A nanobody against a DUF5615 domain-containing protein

The target chain ends in a tryptophan, a broad aromatic side chain at the edge of a site made of helix, strand and loop. It belongs to a DUF5615 domain-containing protein from a Chloroflexota bacterium, and the binder was a nanobody. All structures and effects on binding here were computed, and none was tested by experiment.

The target sequence: MKIYLDDCAYSKRLKRQLEAAGHQVQTPFDAGLSGQPDDVHLGYAAEHGWALLTYNADDFITLHEQSSAHAGLLIVCQDADMTKNMRYADIVQVVQNLAASDVPIAGQLYVLNYWKW

The starting nanobody: QVQLVESGGGLVQAGGSLRLSCTASGYTDGIVGTAWYRQAPGKERELVAAIYRNGATNYADSVKGRFTISRDNTKNTVSLQMDSLKPEDTAVYYCNAKARTATAYYPEEFWGQGTQVTVSS

The two are predicted to dock like this:
Amino acid sequence: MKIYLDDCAYSKRLKRQLEAAGHQVQTPFDAGLSGQPDDVHLGYAAEHGWALLTYNADDFITLHEQSSAHAGLLIVCQDADMTKNMRYADIVQVVQNLAASDVPIAGQLYVLNYWKW
Amino acid sequence: QVQLVESGGGLVQAGGSLRLSCTASGYTDGIVGTAWYRQAPGKERELVAAIYRNGATNYADSVKGRFTISRDNTKNTVSLQMDSLKPEDTAVYYCNAKARTATAYYPEEFWGQGTQVTVSS
Repeated sequence: MKIYLDDCAYSKRLKRQLEAAGHQVQTPFDAGLSGQPDDVHLGYAAEHGWALLTYNADDFITLHEQSSAHAGLLIVCQDADMTKNMRYADIVQVVQNLAASDVPIAGQLYVLNYWKW
Repeated sequence: QVQLVESGGGLVQAGGSLRLSCTASGYTDGIVGTAWYRQAPGKERELVAAIYRNGATNYADSVKGRFTISRDNTKNTVSLQMDSLKPEDTAVYYCNAKARTATAYYPEEFWGQGTQVTVSS
């Protein structure tokens, strides 16, 4: 899968693990978009066919409800109880689960926490 | 709208084998993955194995090499072959299915009532 890691979700370790699983990964730094607003990131990802992965649920859900014209939104929700949060390996596994499920990605929003097996 | 029925549980001696079956009925077209979970008394429910729509599989480390998940689409049945059983495999085994919803934010989940597996030493 082509994945655009939002600034809030970026980790060198997460990027490496996604790439090791066979995904292509781009970041705002790679795109020259560091520090830009969320709608700029989503617009870029949509134009170039990147599914956008983010921890910023509220802003991207709002953008999705305004327009589903994007290549996919992958939301990771974080809990106040940190023991419930997905590790990087869990995020990679859930992305693999979605790919294995043969579900449409483009135009869709997934809350990855609920797609963990 | 989806019903899951488990079968094949029972009592078996350590080192023995059992085959669990999970048959789905109702509006099954939306199912994107089926899994087996287990829960021992006083413990949290844990994933055992999963099979996805594309045929890919995932196993808990504790069962790799001993358990095999498989699917028969003509019968809407997912099976768990359990070999080299150990007393620590004793649990209620639950079938779980996830299905697409219209929004795709959250899958719809379905659970069977469970089947008891008891492995004696």

Residues are numbered sequentially along each chain, without an antibody numbering scheme. In the starting model, the nanobody's framework Leu47, CDR2 Ala50 and Tyr52, and CDR3 Lys98 surrounded that tryptophan, Trp117. CDR2 also met the target's helix around Ala100, while CDR3 made backbone hydrogen bonds to the target's strand at Leu109 and Val111. Each candidate was one edit to the running best, initially this design.

P107V, in CDR3, seemed to diminish predicted affinity. Proline had rested against the target's Tyr114 and Trp115, and valine kept only Trp115. The binder's Tyr105 also lost its backbone hydrogen bond to the target's Leu109, so the proline ring may have helped shape the loop.

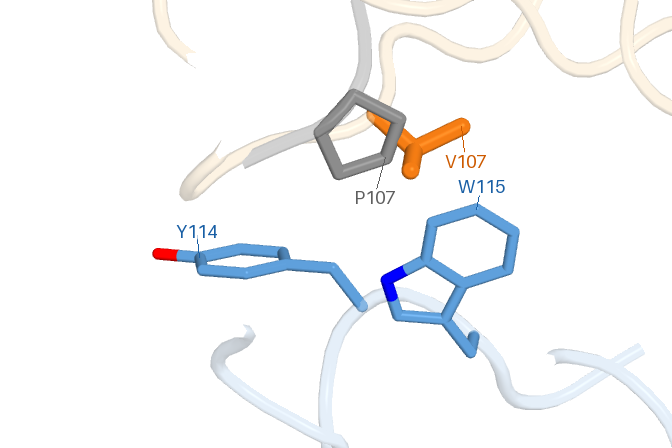
P107V beside the target's Tyr114 and Trp115, with the old side chain gray, the new one orange and target residues blue. The close-ups each come from a single predicted structure, whose polar contacts are dashed; the discussion ignores those that don't recur across predictions.

The N96L variant was expected to bind about as well as the running best, and it was not kept. Asparagine, at the base of CDR3, had only grazed the target's Trp117, whereas leucine lay against it. That gain may have been offset farther along the loop, where contacts with the target's Gln108 and Leu109 slipped.

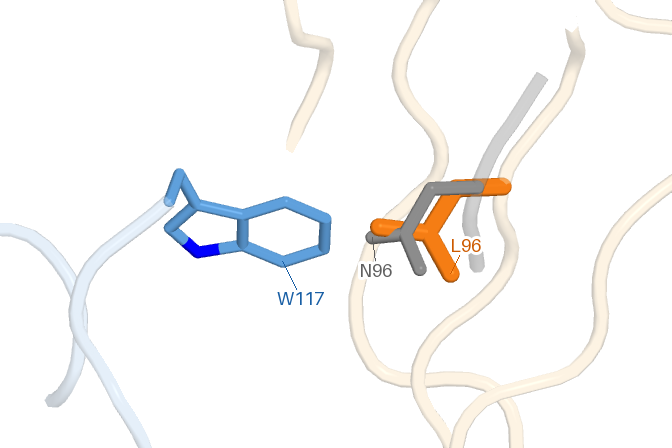
N96L beside the target's Trp117.

For R100G, also in CDR3, the predicted affinity was lower than that of the running best. Arginine had leaned on the target's Val103, while glycine found no lasting partner, and the loop lost contacts with the target's Leu109 and Tyr110. Removing the side chain plausibly left a gap and a looser loop.

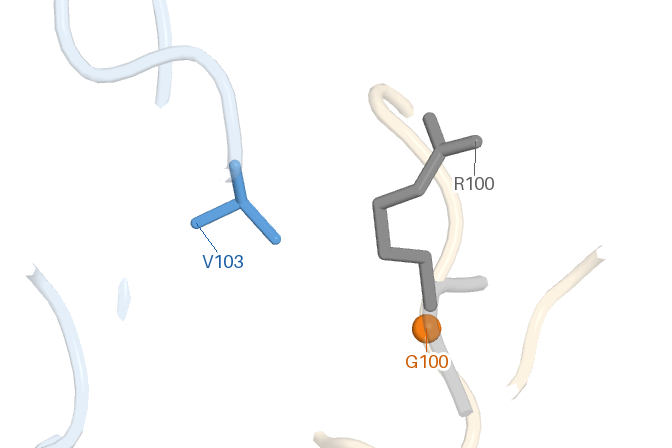
R100G beside the target's Val103.

The G33S variant, by prediction, bound far less strongly. This CDR1 glycine had just brushed the target's Trp117. With serine the complex could not be modelled reliably, so there were no new contacts to interpret.

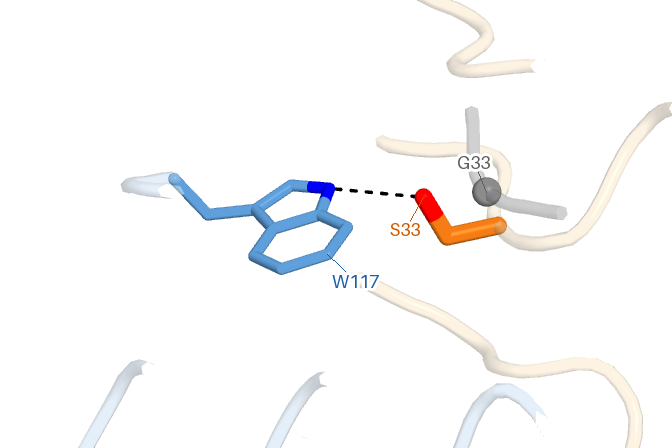
G33S with the target's Trp117.

Y52F, in CDR2, seemed to enhance predicted affinity, and it became the running best. Tyrosine had touched the target's Asn97, Ala100 and Trp117 and hydrogen-bonded to Asn97. Phenylalanine gave up the bond but kept the packing. Perhaps the ring did the useful work, and the hydroxyl did not repay the cost of leaving water. CDR3 contacts shifted too, with the binder's Arg100 gaining a hydrogen bond to the target's Gln108 and the binder's Lys98 losing one to the target's Tyr114 backbone.

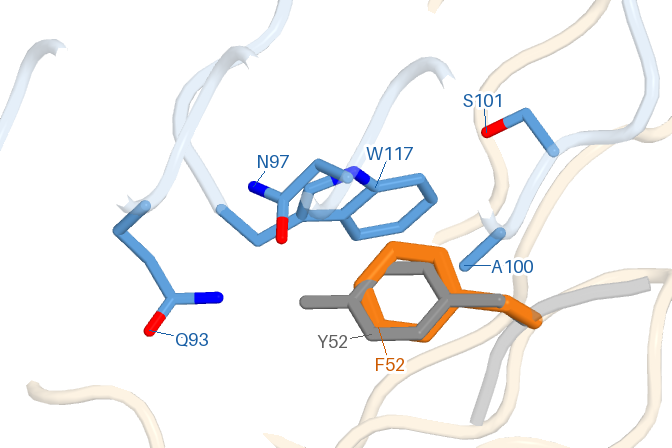
Y52F among the target's Gln93, Asn97, Ala100, Ser101 and Trp117.

The R100I variant was expected to bind more tightly than the running best, and it was carried forward with Y52F. Arginine had reached the target's Val103, Pro104 and Gln108, whereas isoleucine settled against the target's Trp115. Taken with the glycine result, this suggested that the position benefited from nonpolar bulk and could do without the charge.

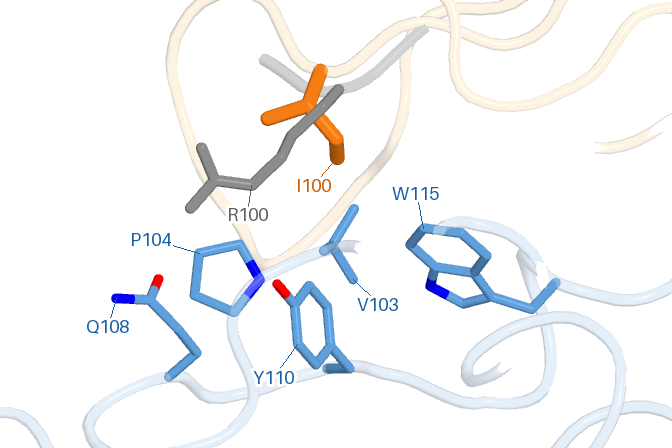
R100I among the target's Val103, Pro104, Gln108, Tyr110 and Trp115.

With A50F, in CDR2, predicted affinity fell far below that of the running best. Alanine by now only skimmed the target's Trp117. Phenylalanine pressed against it, and the binder's Val32 reached it too. Added contact did not explain the loss, though a large ring may have crowded the tryptophan's space.

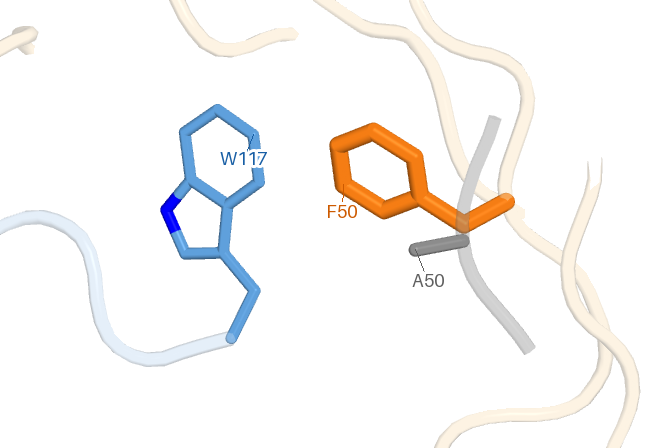
A50F beside the target's Trp117.

The R53H variant was predicted to bind less strongly. Both side chains at this CDR2 position lay against the target's Ser101 and Asp102, and histidine even added a hydrogen bond to Asp102. One possible reason for the loss is that arginine's positive charge suited the acidic neighbor better than a mostly neutral histidine.

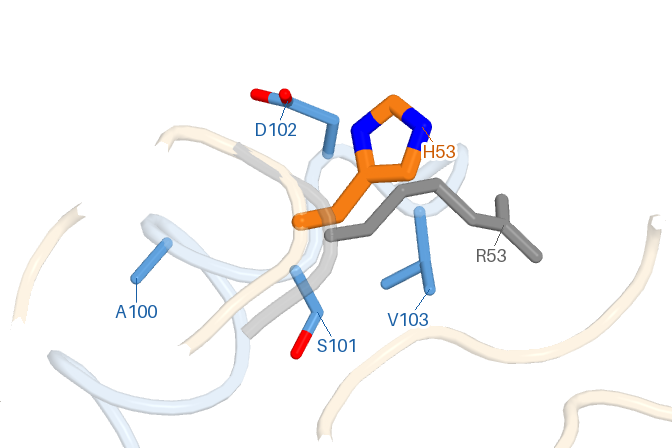
R53H beside the target's Ala100, Ser101, Asp102 and Val103.

A104G, in CDR3, seemed to leave predicted affinity about intact, and the running best stood. Alanine had been only faintly in touch with the target's Gln108, Leu109 and Tyr110, and glycine made no persistent contact. The methyl group apparently contributed little.

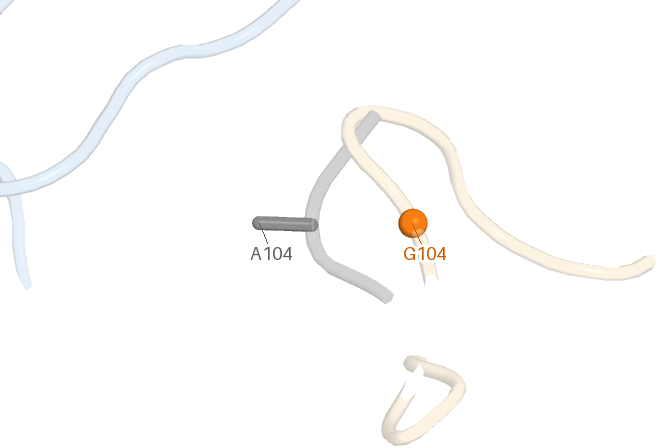
A104G, with the old binder laid onto the new pose and no target residue near enough to draw.

The Y105W variant was expected to bind about as well as the running best, and it was not adopted. In this comparison, both tyrosine and tryptophan lay against the target's Leu109, so either aromatic ring could apparently cover that nonpolar side chain.

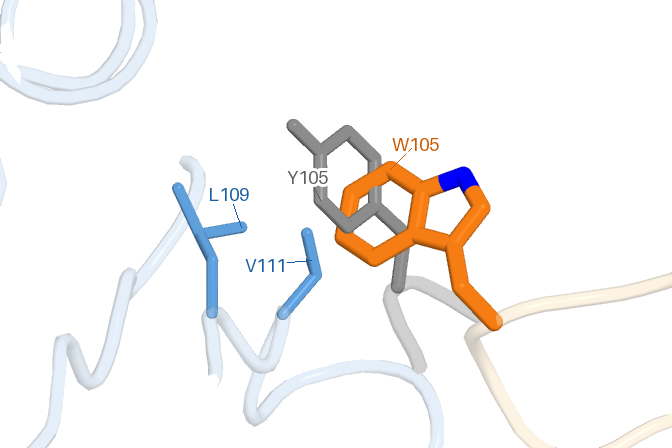
Y105W beside the target's Leu109 and Val111, with the old binder laid onto the new pose.

For N54Y, in CDR2, the modelled affinity was far lower than that of the running best. Asparagine had sat against the target's Ala100, with a hydrogen bond between their backbones. Tyrosine lost both interactions and lay on the target's Ser101 and Asp102 instead. The binder's Phe52 also lost the target's Ala100, and its Arg53 lost the target's Asp102. The bulky ring seemed to have unseated CDR2, which new contacts in CDR3 did not make up for.

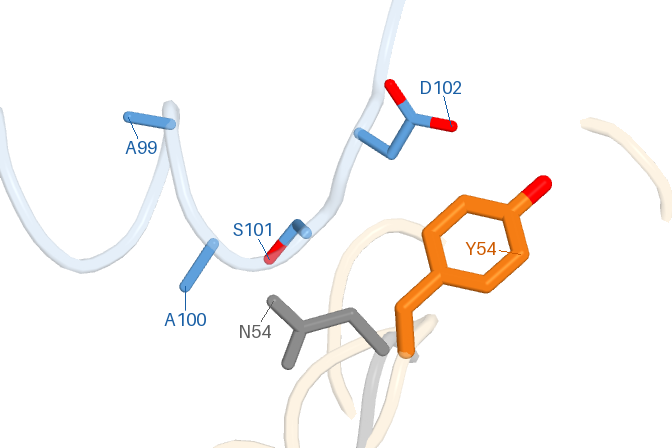
N54Y beside the target's Ala99, Ala100, Ser101 and Asp102.

The A104V variant, by prediction, bound about as strongly, and it was not retained. Valine lost alanine's faint contacts with the target's strand and formed no lasting ones. As with glycine, side-chain size seemed to matter little here.

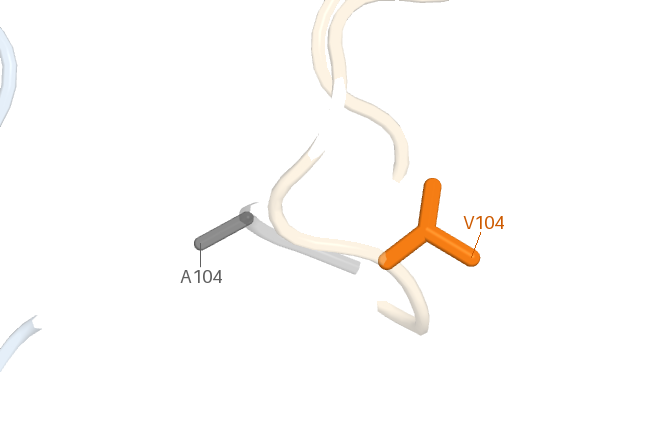
A104V, with the old binder laid onto the new pose and no target residue close enough to show.

A102P, in CDR3, seemed to enhance predicted affinity, and it joined Y52F/R100I in the running best. Alanine had made no regular contact, and proline merely grazed the target's Gln108, but the binder's Ile100 now reached the target's Tyr110. Proline restricts the backbone, so it may have held the loop in a shape suited to the site.

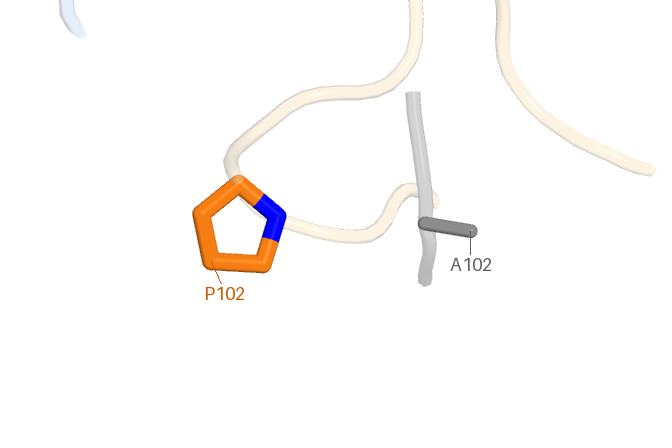
A102P, with the old binder laid onto the new pose and no target residue within drawing distance.

The P107E variant was expected to bind far less tightly than the running best. Glutamate kept proline's contact with the target's Tyr114 but traded packing against Trp115 for a hydrogen bond to its backbone. The binder's Tyr105 lost its backbone bond to the target's Val111. As with valine, replacing proline appeared to disturb the pairing with the strand, and a charge beside aromatic rings may have added to the cost.

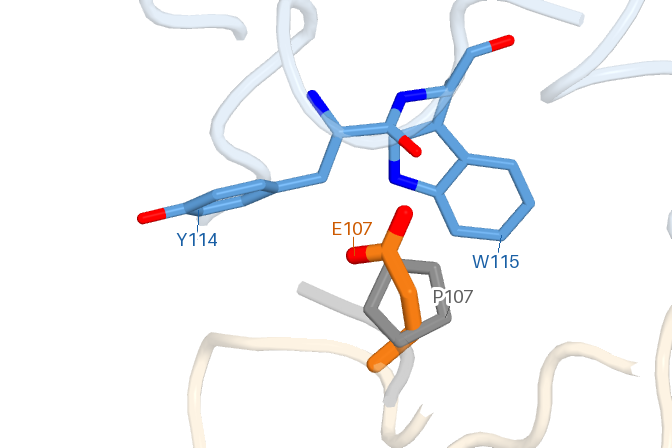
P107E beside the target's Tyr114 and Trp115.

With Y105G, the computed affinity was lower than that of the running best. In this background, tyrosine had covered the target's His64 and Leu109 and hydrogen-bonded to Glu65 and, backbone to backbone, to Val111. Glycine only brushed Leu109 and Tyr110, and the binder's Ile100 lost Tyr110. Since tryptophan had been tolerated, a large ring seemed to be what mattered.

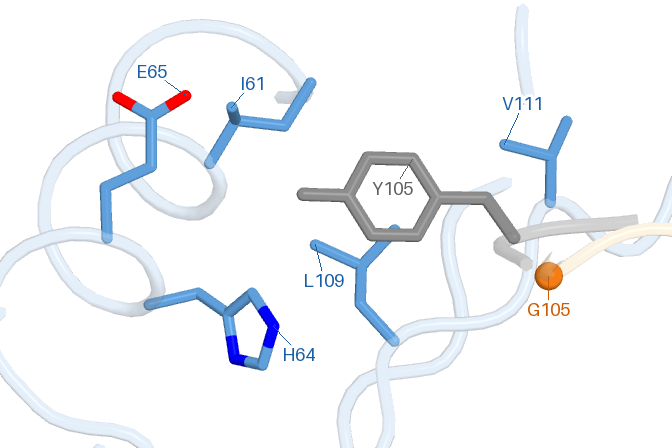
Y105G among the target's Ile61, His64, Glu65, Leu109 and Val111.

The G33N variant was predicted to bind far less strongly. Asparagine pressed on the target's Trp117, which glycine had scarcely reached. The binder's framework Tyr37 and Leu47 then lost that tryptophan, and its Lys98 lost the hydrogen bond to the target's Tyr114 backbone, present again in the running best. The new side chain seemed to push the target's tail out of place.

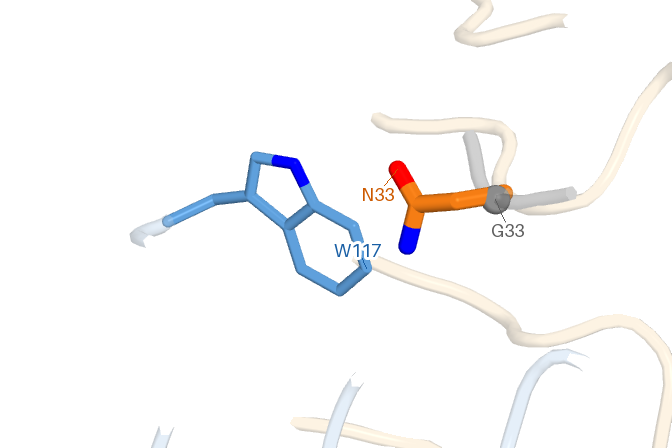
G33N beside the target's Trp117.

G33S, now made on Y52F/R100I/A102P, seemed to diminish predicted affinity sharply. This time the model showed serine against the target's Trp117, with the same losses at the binder's Tyr37, Leu47 and Lys98 that asparagine had caused. Even a small side chain apparently took room the tryptophan needed.

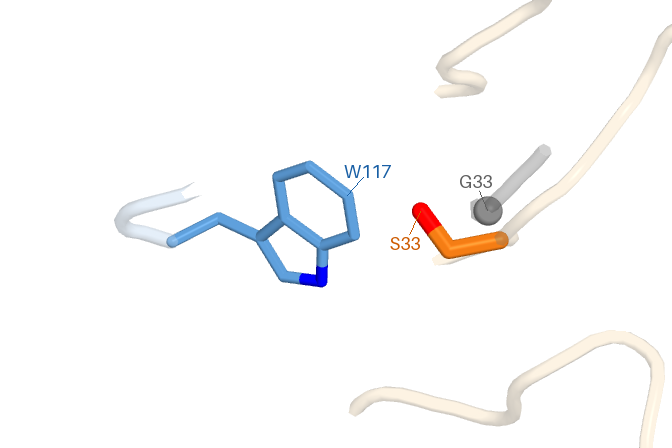
G33S next to the target's Trp117.

The best design overall was Y52F/R100I/A102P, predicted to bind far better than the starting nanobody and with a confidently modelled interface.

Its sequence: QVQLVESGGGLVQAGGSLRLSCTASGYTDGIVGTAWYRQAPGKERELVAAIFRNGATNYADSVKGRFTISRDNTKNTVSLQMDSLKPEDTAVYYCNAKAITPTAYYPEEFWGQGTQVTVSS

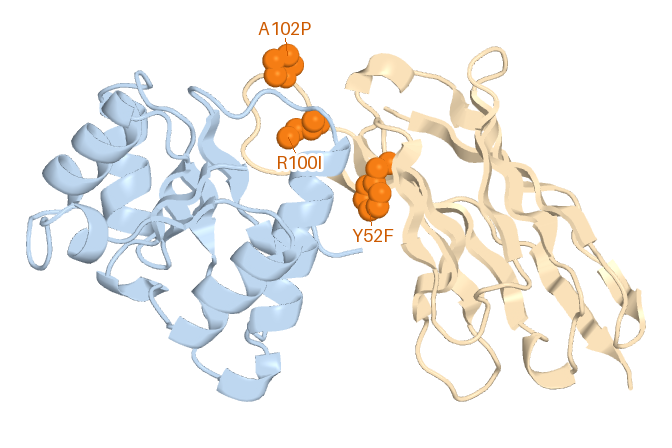
The final complex, with the target pale blue, the binder pale orange and side chains that differ from the start as orange spheres.

For this target, the predictions favored a roomy cradle for Trp117, lined by the binder's Tyr37, Leu47, Phe52 and Lys98, with glycine at binder position 33 and alanine at 50. In CDR2 they favored phenylalanine over tyrosine against the target's helix, arginine at 53 beside the target's Asp102, and asparagine at 54, whose backbone bonded to the target's Ala100.

In CDR3 they favored a branched nonpolar side chain at 100 against the target's Tyr110 and Trp115, an aromatic ring at 105 over the target's Leu109, and prolines at 102 and 107, the latter against the target's Tyr114 and Trp115. Binder positions 96 and 104 tolerated the changes tried. The predictions argued against adding bulk at binder positions 33, 50 or 54, stripping the side chains from 100 or 105, and giving up Arg53 or Pro107 for the sake of an extra hydrogen bond.